Q: Which surface of the target does the binder cover?

A: It covers a helical face of a DUF4296 domain-containing protein from Cytophagales, where hydrophobic side chains lie among polar and charged ones. The binder is a small helical protein that rests mainly on its third helix. All structures and binding changes here are predicted by a computational model, not measured.

Q: These are the sequences.

Target: MFRNHFQSRWWSLLVSGWLMAACTAPEDERPDKLVPTDQMADILTEVHLAEARVSRMALTSIDSSNIVYKRLENQIIKKYQLDTAVYRKSYIFYSSHPREMETIYQQVTKNLQNIISGKTPKKT

Starting binder: SEEERRRRERKRRLRALFRRLQHAPPEERLEILKEAIAVLAEAGDVDPDLGDFPRRVAFRLARFAD

A model of the two together, with the target as the first chain:
Amino acid sequence: MFRNHFQSRWWSLLVSGWLMAACTAPEDERPDKLVPTDQMADILTEVHLAEARVSRMALTSIDSSNIVYKRLENQIIKKYQLDTAVYRKSYIFYSSHPREMETIYQQVTKNLQNIISGKTPKKT
Amino acid sequence: SEEERRRRERKRRLRALFRRLQHAPPEERLEILKEAIAVLAEAGDVDPDLGDFPRRVAFRLARFAD
């Protein structure tokens, strides 16, 4: 349960930790390889669908759910032909830039609504 | 200011919608989520006071899309 309290603040810690731990190429505010906002919205749409699928599996533990979710997430990243590091740096960048993240999530919710509309039973 | 009043009202409406969502029967949940999306769209521009409501809406909405 203590991990949940730290999740709300992990963006700052992850950014700091990645900069220190990675010894990376210079990571200014915008990474050299940044997933465009429209592609990020498509990826996050699929990530949220994977989360929903995992939640329906009624797995017995959080650890089992995390294992299945990580597999699905990796498949999504590969589908978009992305390096895992590029995806994660892009997510961290957008998480610290609320204006761009809000634009991304506007598209995510639009994508999800469109999927639901295609599944909605016929009015007649 | 007027902008600050609008932001506080939006946040209040979203909190109320999420409270309804928690107690709503399954058949009402999608309509509540659609109302929350409409409130988020009213912001039009960036509203930093919304926190993670957009992600929380997407998380719940995906349950209906999957």

How do they meet?

A: The binder's P54, R55 and A58 gather around the target's Y105, with A58 also against H48. Binder L61 and A62 cover a largely hydrophobic patch formed by target L49, T109, L112 and I116. At the binder's tip, D66 makes salt bridges with target R53 and R56. This design is the parent sequence until a step improves on it. Every edit is to the binder.

Q: What does D45→E/L61→N do?

A: It is predicted to impair binding severely, and the binder cannot be placed reliably. D45 has no steady contact, whereas L61 lies against the target's T109, L112 and I116. A polar amide in place of that leucine is the likelier cause.

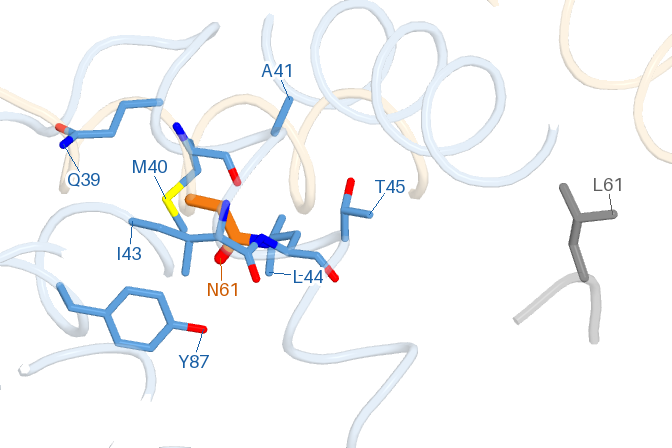
L61→N overlaid on the parent's pose, with target M40, I43 and L44; in close-ups, old side chains are gray, new ones orange and target residues blue. Here and below, any dashes link polar atoms that lie close in one sampled model; only those that persist from model to model count as bonds in the text.

Q: And A58→H/A62→L?

A: Predicted affinity is far lower. The two alanines sit against the target's H48, with A58 also on Y105 and A62 on L49 and L112. The variant binds in a different pose, with H58 at target M57 and L62 at V68, suggesting that the original site lacks room for the larger pair.

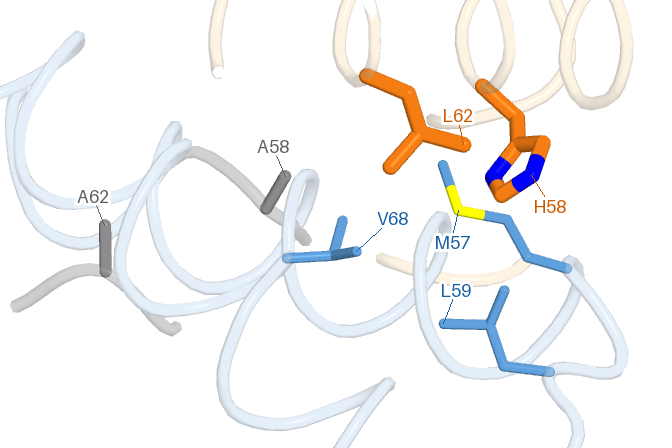
A58→H/A62→L near target M57 and V68, with the old binder overlaid on the new pose.

Q: How about I37→E/D45→H/V46→S?

A: This step is expected to hurt. On the second helix, I37 touches target T109 and Q113, but E37 keeps only Q113. In the following loop, H45 reaches target T103, while S46 only grazes valine's partner, R99. Binder D47 and F59 also lose contacts, though L50 and V57 gain some. Trading two hydrophobic side chains for polar ones may be the cost.

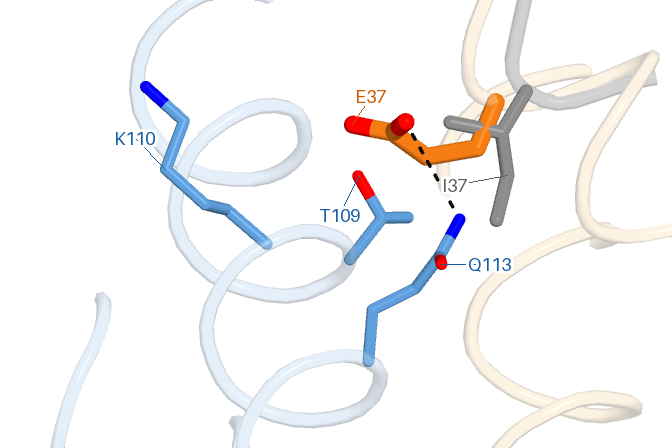
I37→E with target T109, K110 and Q113.

Q: What happens with V46→L/R63→N?

A: The pair is predicted to destabilize the complex greatly, leaving no trustworthy pose. In the parent sequence, V46 rests on target R99 and R63 hydrogen-bonds to S55. Asparagine may be too short for that bond, but the leucine could also be responsible.

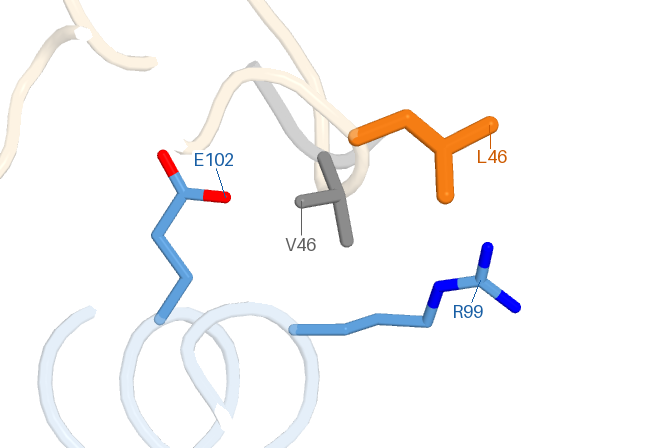
V46→L with target R99 and E102.

Q: What about A58→F/A62→L?

A: It is expected to hurt badly, and the binder's position becomes uncertain. Both replacements are hydrophobic, yet far bulkier than the alanines facing target H48. They probably keep the helix from settling close.

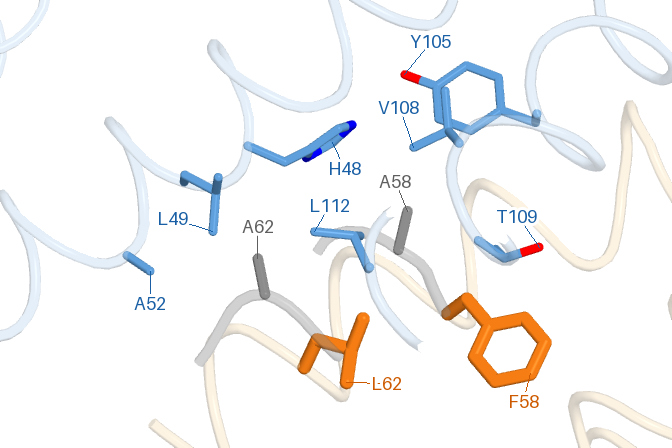
A58→F/A62→L overlaid on the parent's pose, with target H48, Y105 and L112.

Q: How does L50→A/A58→N/L61→T fare?

A: Predicted affinity falls steeply, with no dependable pose. L50 only brushes target E102, so the other edits are stronger suspects. N58 brings a larger, polar group to the site by H48 and Y105, and T61 offers less hydrophobic surface to L112 and I116.

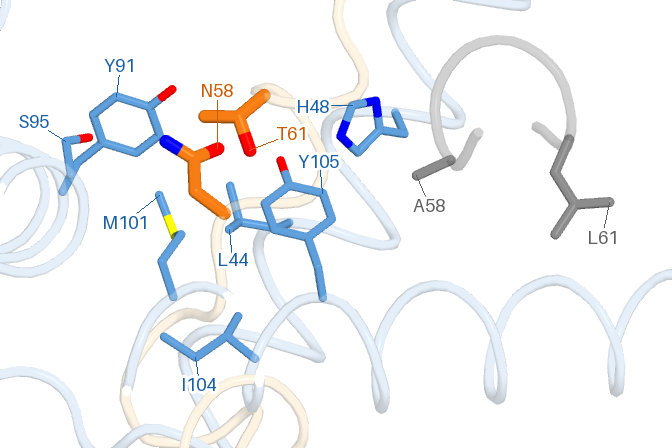
A58→N/L61→T overlaid on the parent's pose, with target H48, M101 and Y105.

Q: And I37→M/A58→V?

A: These edits are predicted to impair binding heavily. Both residues keep their partners, but the pose shifts. Binder R55 leaves target Y105, L61 leaves I116, and R63 comes close to the like-charged R56. Even valine's two extra methyl groups may be enough to displace the helix, although M37 could contribute.

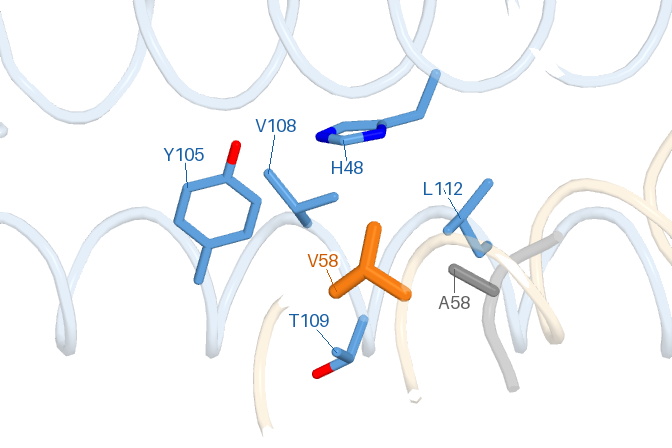
A58→V with target H48, Y105 and L112.

Q: What comes of D47→Q/A58→P?

A: A large destabilization of the complex is predicted, and no clear pose emerges. D47 bonds to target E102 through its backbone, which glutamine could in principle also do. Proline lacks the amide hydrogen a helix needs, so P58 may distort the stretch facing H48 and Y105.

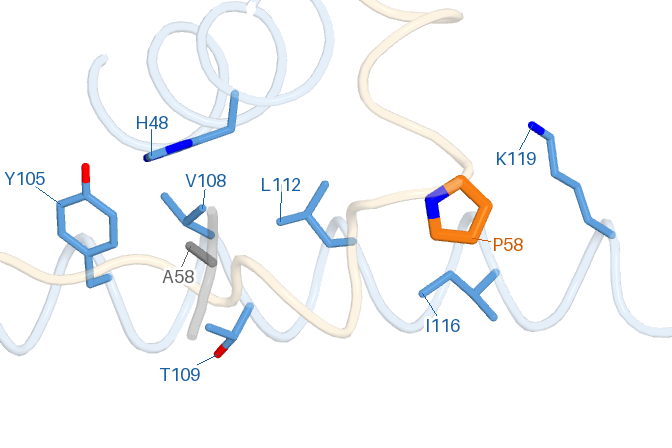
A58→P overlaid on the parent's pose, with target H48 and Y105.

Q: What about L61→I/A62→S?

A: They are expected to hurt a great deal, and the new contacts cannot be trusted. Both original residues touch target L112. Isoleucine branches nearer the backbone than leucine, and serine adds a hydroxyl to a mostly nonpolar site, so shape or polarity could be to blame.

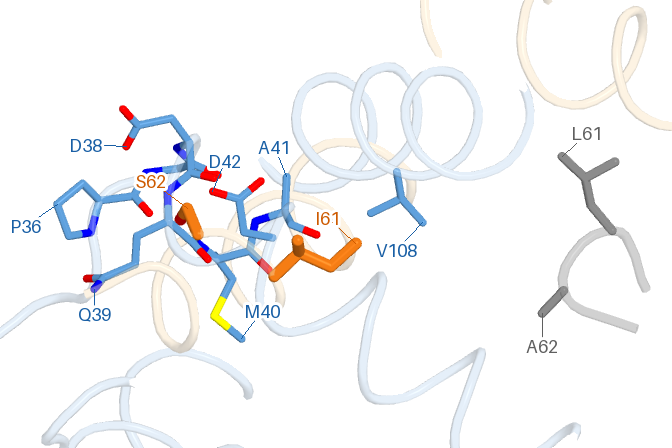
L61→I/A62→S overlaid on the parent's pose, with target M40, A41 and V108.

Q: And E27→G/I37→V/D66→Q?

A: Predicted affinity is essentially unchanged. Position 27 has no steady contact either way, and V37 keeps target T109 and Q113. Q66 gives up the salt bridges to R53 and R56, but stays against A52 and R53 and hydrogen-bonds to the backbone of L49. The pose shifts, with gains and losses elsewhere. The tip's negative charge seems dispensable, but the parent sequence stays.

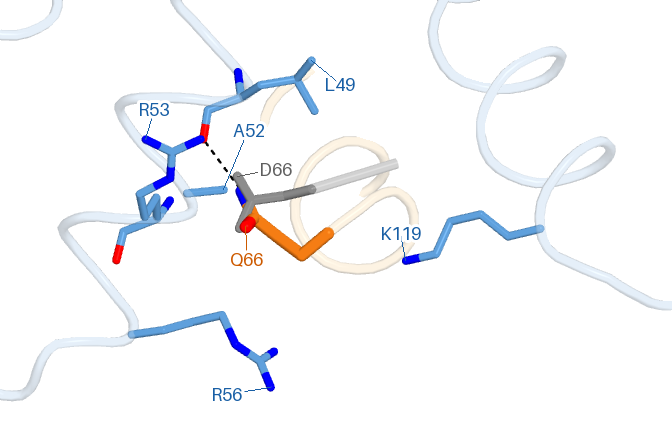
D66→Q with target L49, R53 and R56.

Q: What does A62→M/F64→V do?

A: It is predicted to destabilize the complex severely, with no reliable placement of the binder. Methionine may crowd the alanine's site against target H48, L49 and L112, while valine removes the ring that touches I116.

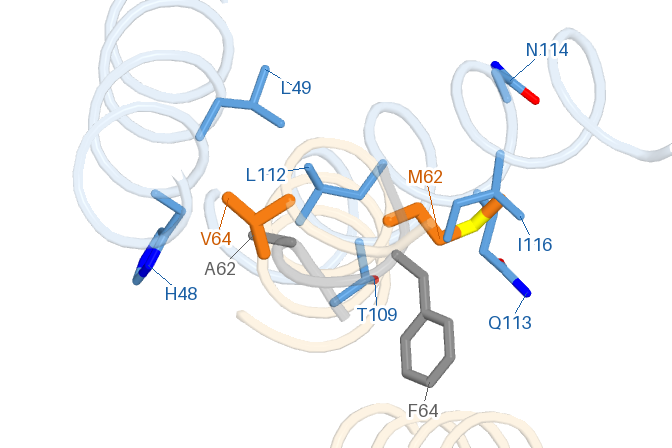
A62→M/F64→V overlaid on the parent's pose, with target H48, L112 and I116.

Q: How about K34→I/R55→S?

A: Predicted affinity is much lower, and the pose is in doubt. K34, on the second helix, has no steady contact, but R55 lies against target Y105. A long arginine can cover an aromatic ring as serine cannot, which plausibly explains the loss.

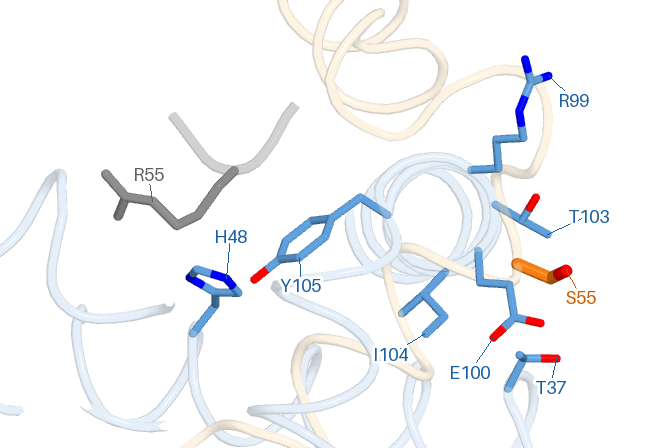
R55→S overlaid on the parent's pose, with target H48 and Y105.

Q: And A62→S/R63→Y?

A: The step is predicted to impair binding sharply. Yet S62 keeps the alanine's partners and hydrogen-bonds to the backbone of target H48. Y63 keeps the bond to S55 and adds contact with R56. These contacts do not explain the result.

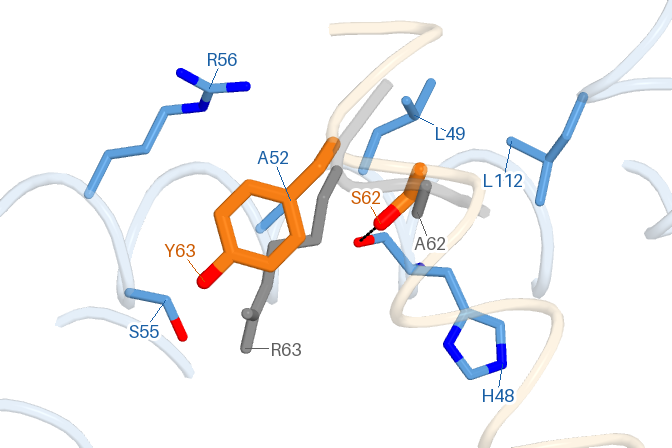
A62→S/R63→Y with target H48, S55 and R56.

Q: What happens with R60→N/D66→L?

A: This is predicted to improve binding, and it becomes the parent sequence. Position 60, on the third helix, has no steady contact before or after. L66 loses the salt bridges and a backbone bond to target K119, but lies against A52, R53 and R56. Arginine has a nonpolar stem that leucine can cover, which may explain the gain, though N60 could contribute. Binder V46, F59 and R63 also pick up contacts, while A65 loses target I116.

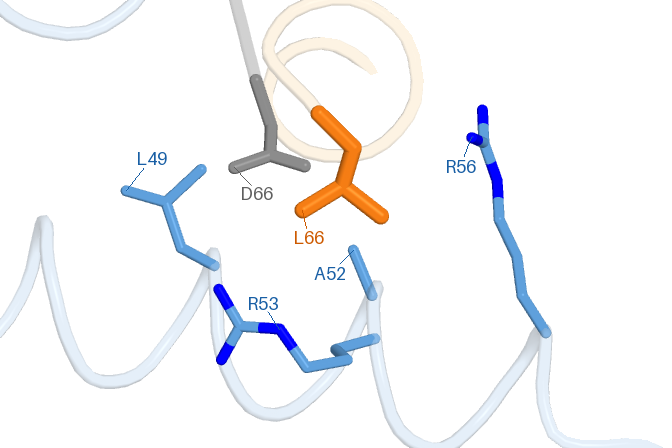
D66→L with target A52, R53 and R56, with the old binder overlaid on the new pose.

Q: What about Q22→M/A62→E/L66→S?

A: It is expected to hurt greatly, and the binder finds no convincing position. Q22, on the first helix, has no steady contact. E62 probably forces a large, charged group against target H48 and L49, and S66 removes the leucine covering A52, R53 and R56.

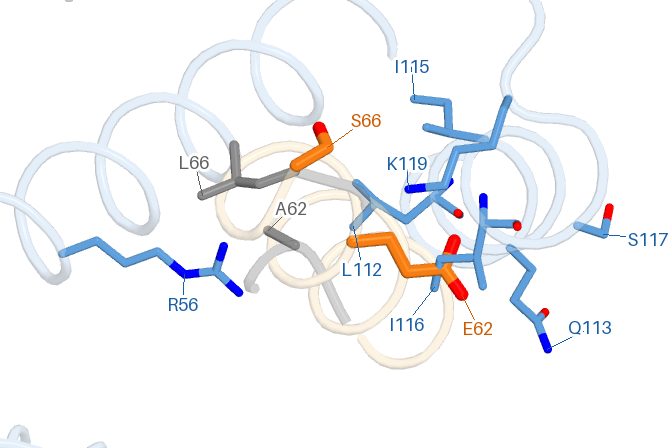
A62→E/L66→S overlaid on the parent's pose, with target R56, L112 and I116.

Q: And A41→K/P54→S?

A: Predicted affinity is higher, so both edits join the parent sequence. K41, on the second helix, only skims target E102 and Q106, where alanine had no steady contact. S54 keeps proline's contact with Y105 and adds a hydrogen bond to E102, a plausible source of the gain since a hydroxyl suits a carboxylate. Binder A65 and L66 also gain backbone bonds to target K119, though A62 loses L112.

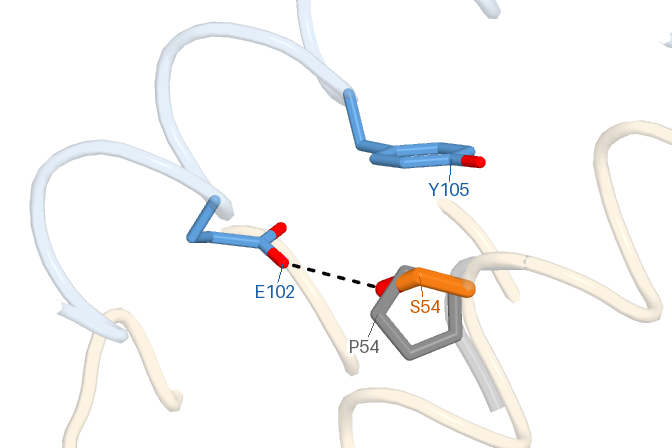
P54→S with target E102 and Y105.

Q: How does L61→M/A65→V fare?

A: It is predicted to destabilize the complex. M61 touches the same target residues as leucine: T109, L112, Q113 and I116. V65, near the helix end, adds L49 and I116 to alanine's contact with I115, but binder L66 loses its backbone bond to K119. The extra bulk may unsettle the tip.

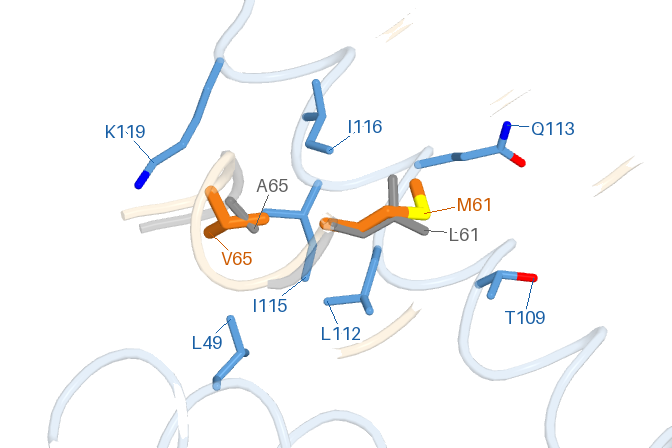
L61→M/A65→V with target L49, L112, I115 and I116.

Q: And L61→Y/L66→I?

A: These edits are expected to hurt. Y61 keeps leucine's partners and hydrogen-bonds to target Q113, while I66 keeps its own and adds L49. The contacts offer no clear reason, though leucine's shape may fit one or both sites better.

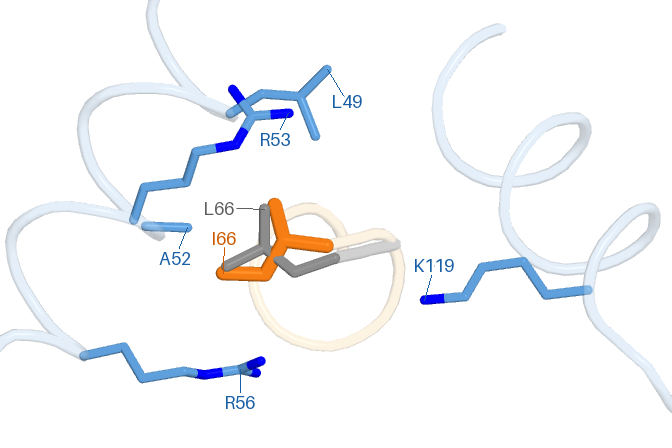
L66→I with target L49, A52, R53 and R56.

Q: What does Q22→G/V46→P/G51→V do?

A: It is predicted to stabilize the complex, and all three edits are kept. Position 22 still has no steady contact. V46 only grazes target P98, whereas P46 rests on R99 and E102. V51, early in the third helix, reaches P98 and M101, which glycine does not. Binder P48 also gains target P98, while F59 loses A52. New hydrophobic contact and a stiffer loop could both help, but no edit is isolated.

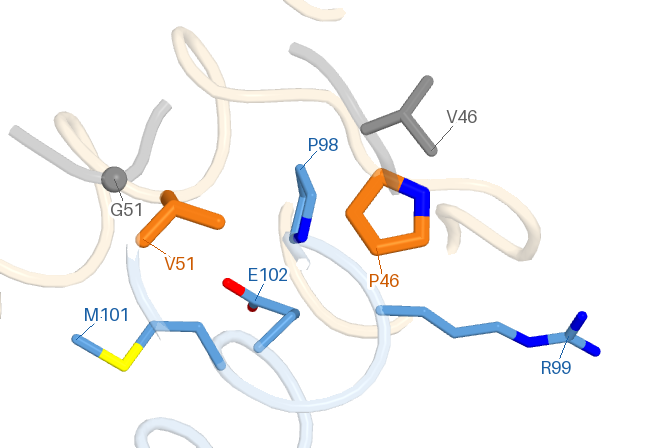
V46→P/G51→V with target P98, R99, M101 and E102.

Q: Which design comes out best overall?

A: The one carrying Q22→G/A41→K/V46→P/G51→V/P54→S/R60→N/D66→L. Its predicted affinity is far higher than the starting binder's, and its interface is modelled with confidence.

Final binder: SEEERRRRERKRRLRALFRRLGHAPPEERLEILKEAIAVLKEAGDPDPDLVDFSRRVAFNLARFAL

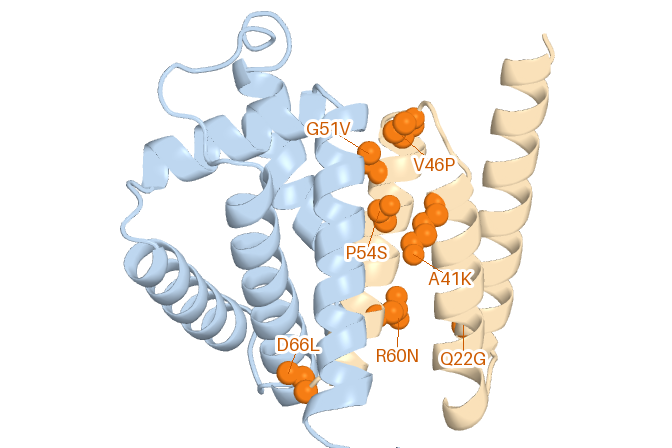
The whole final complex, with the target pale blue, the binder pale orange and side chains that differ from the start as orange spheres.

Q: What does this target want from a binder?

A: The predictions favor a third helix that lies close against it, with alanines at binder positions 58 and 62 facing target H48, and leucine at 61 on T109, L112, Q113 and I116. They favor keeping R55, which in the final design touches target Y105 and hydrogen-bonds to Y91 and S95, and R63, which bonds to S55.

The predicted gains come around that core: a small hydrogen-bond donor at 54 for target E102, proline at 46 and valine at 51 for the patch from P98 to E102, and leucine at 66 against A52, R53 and R56.

The predictions argue against larger or polar residues at 58 and 62, replacing L61, and shortening the two arginines. Because edits always come in groups, each preference is an inference, best supported at 58, 61 and 62, where several different replacements all accompany lower predicted affinity.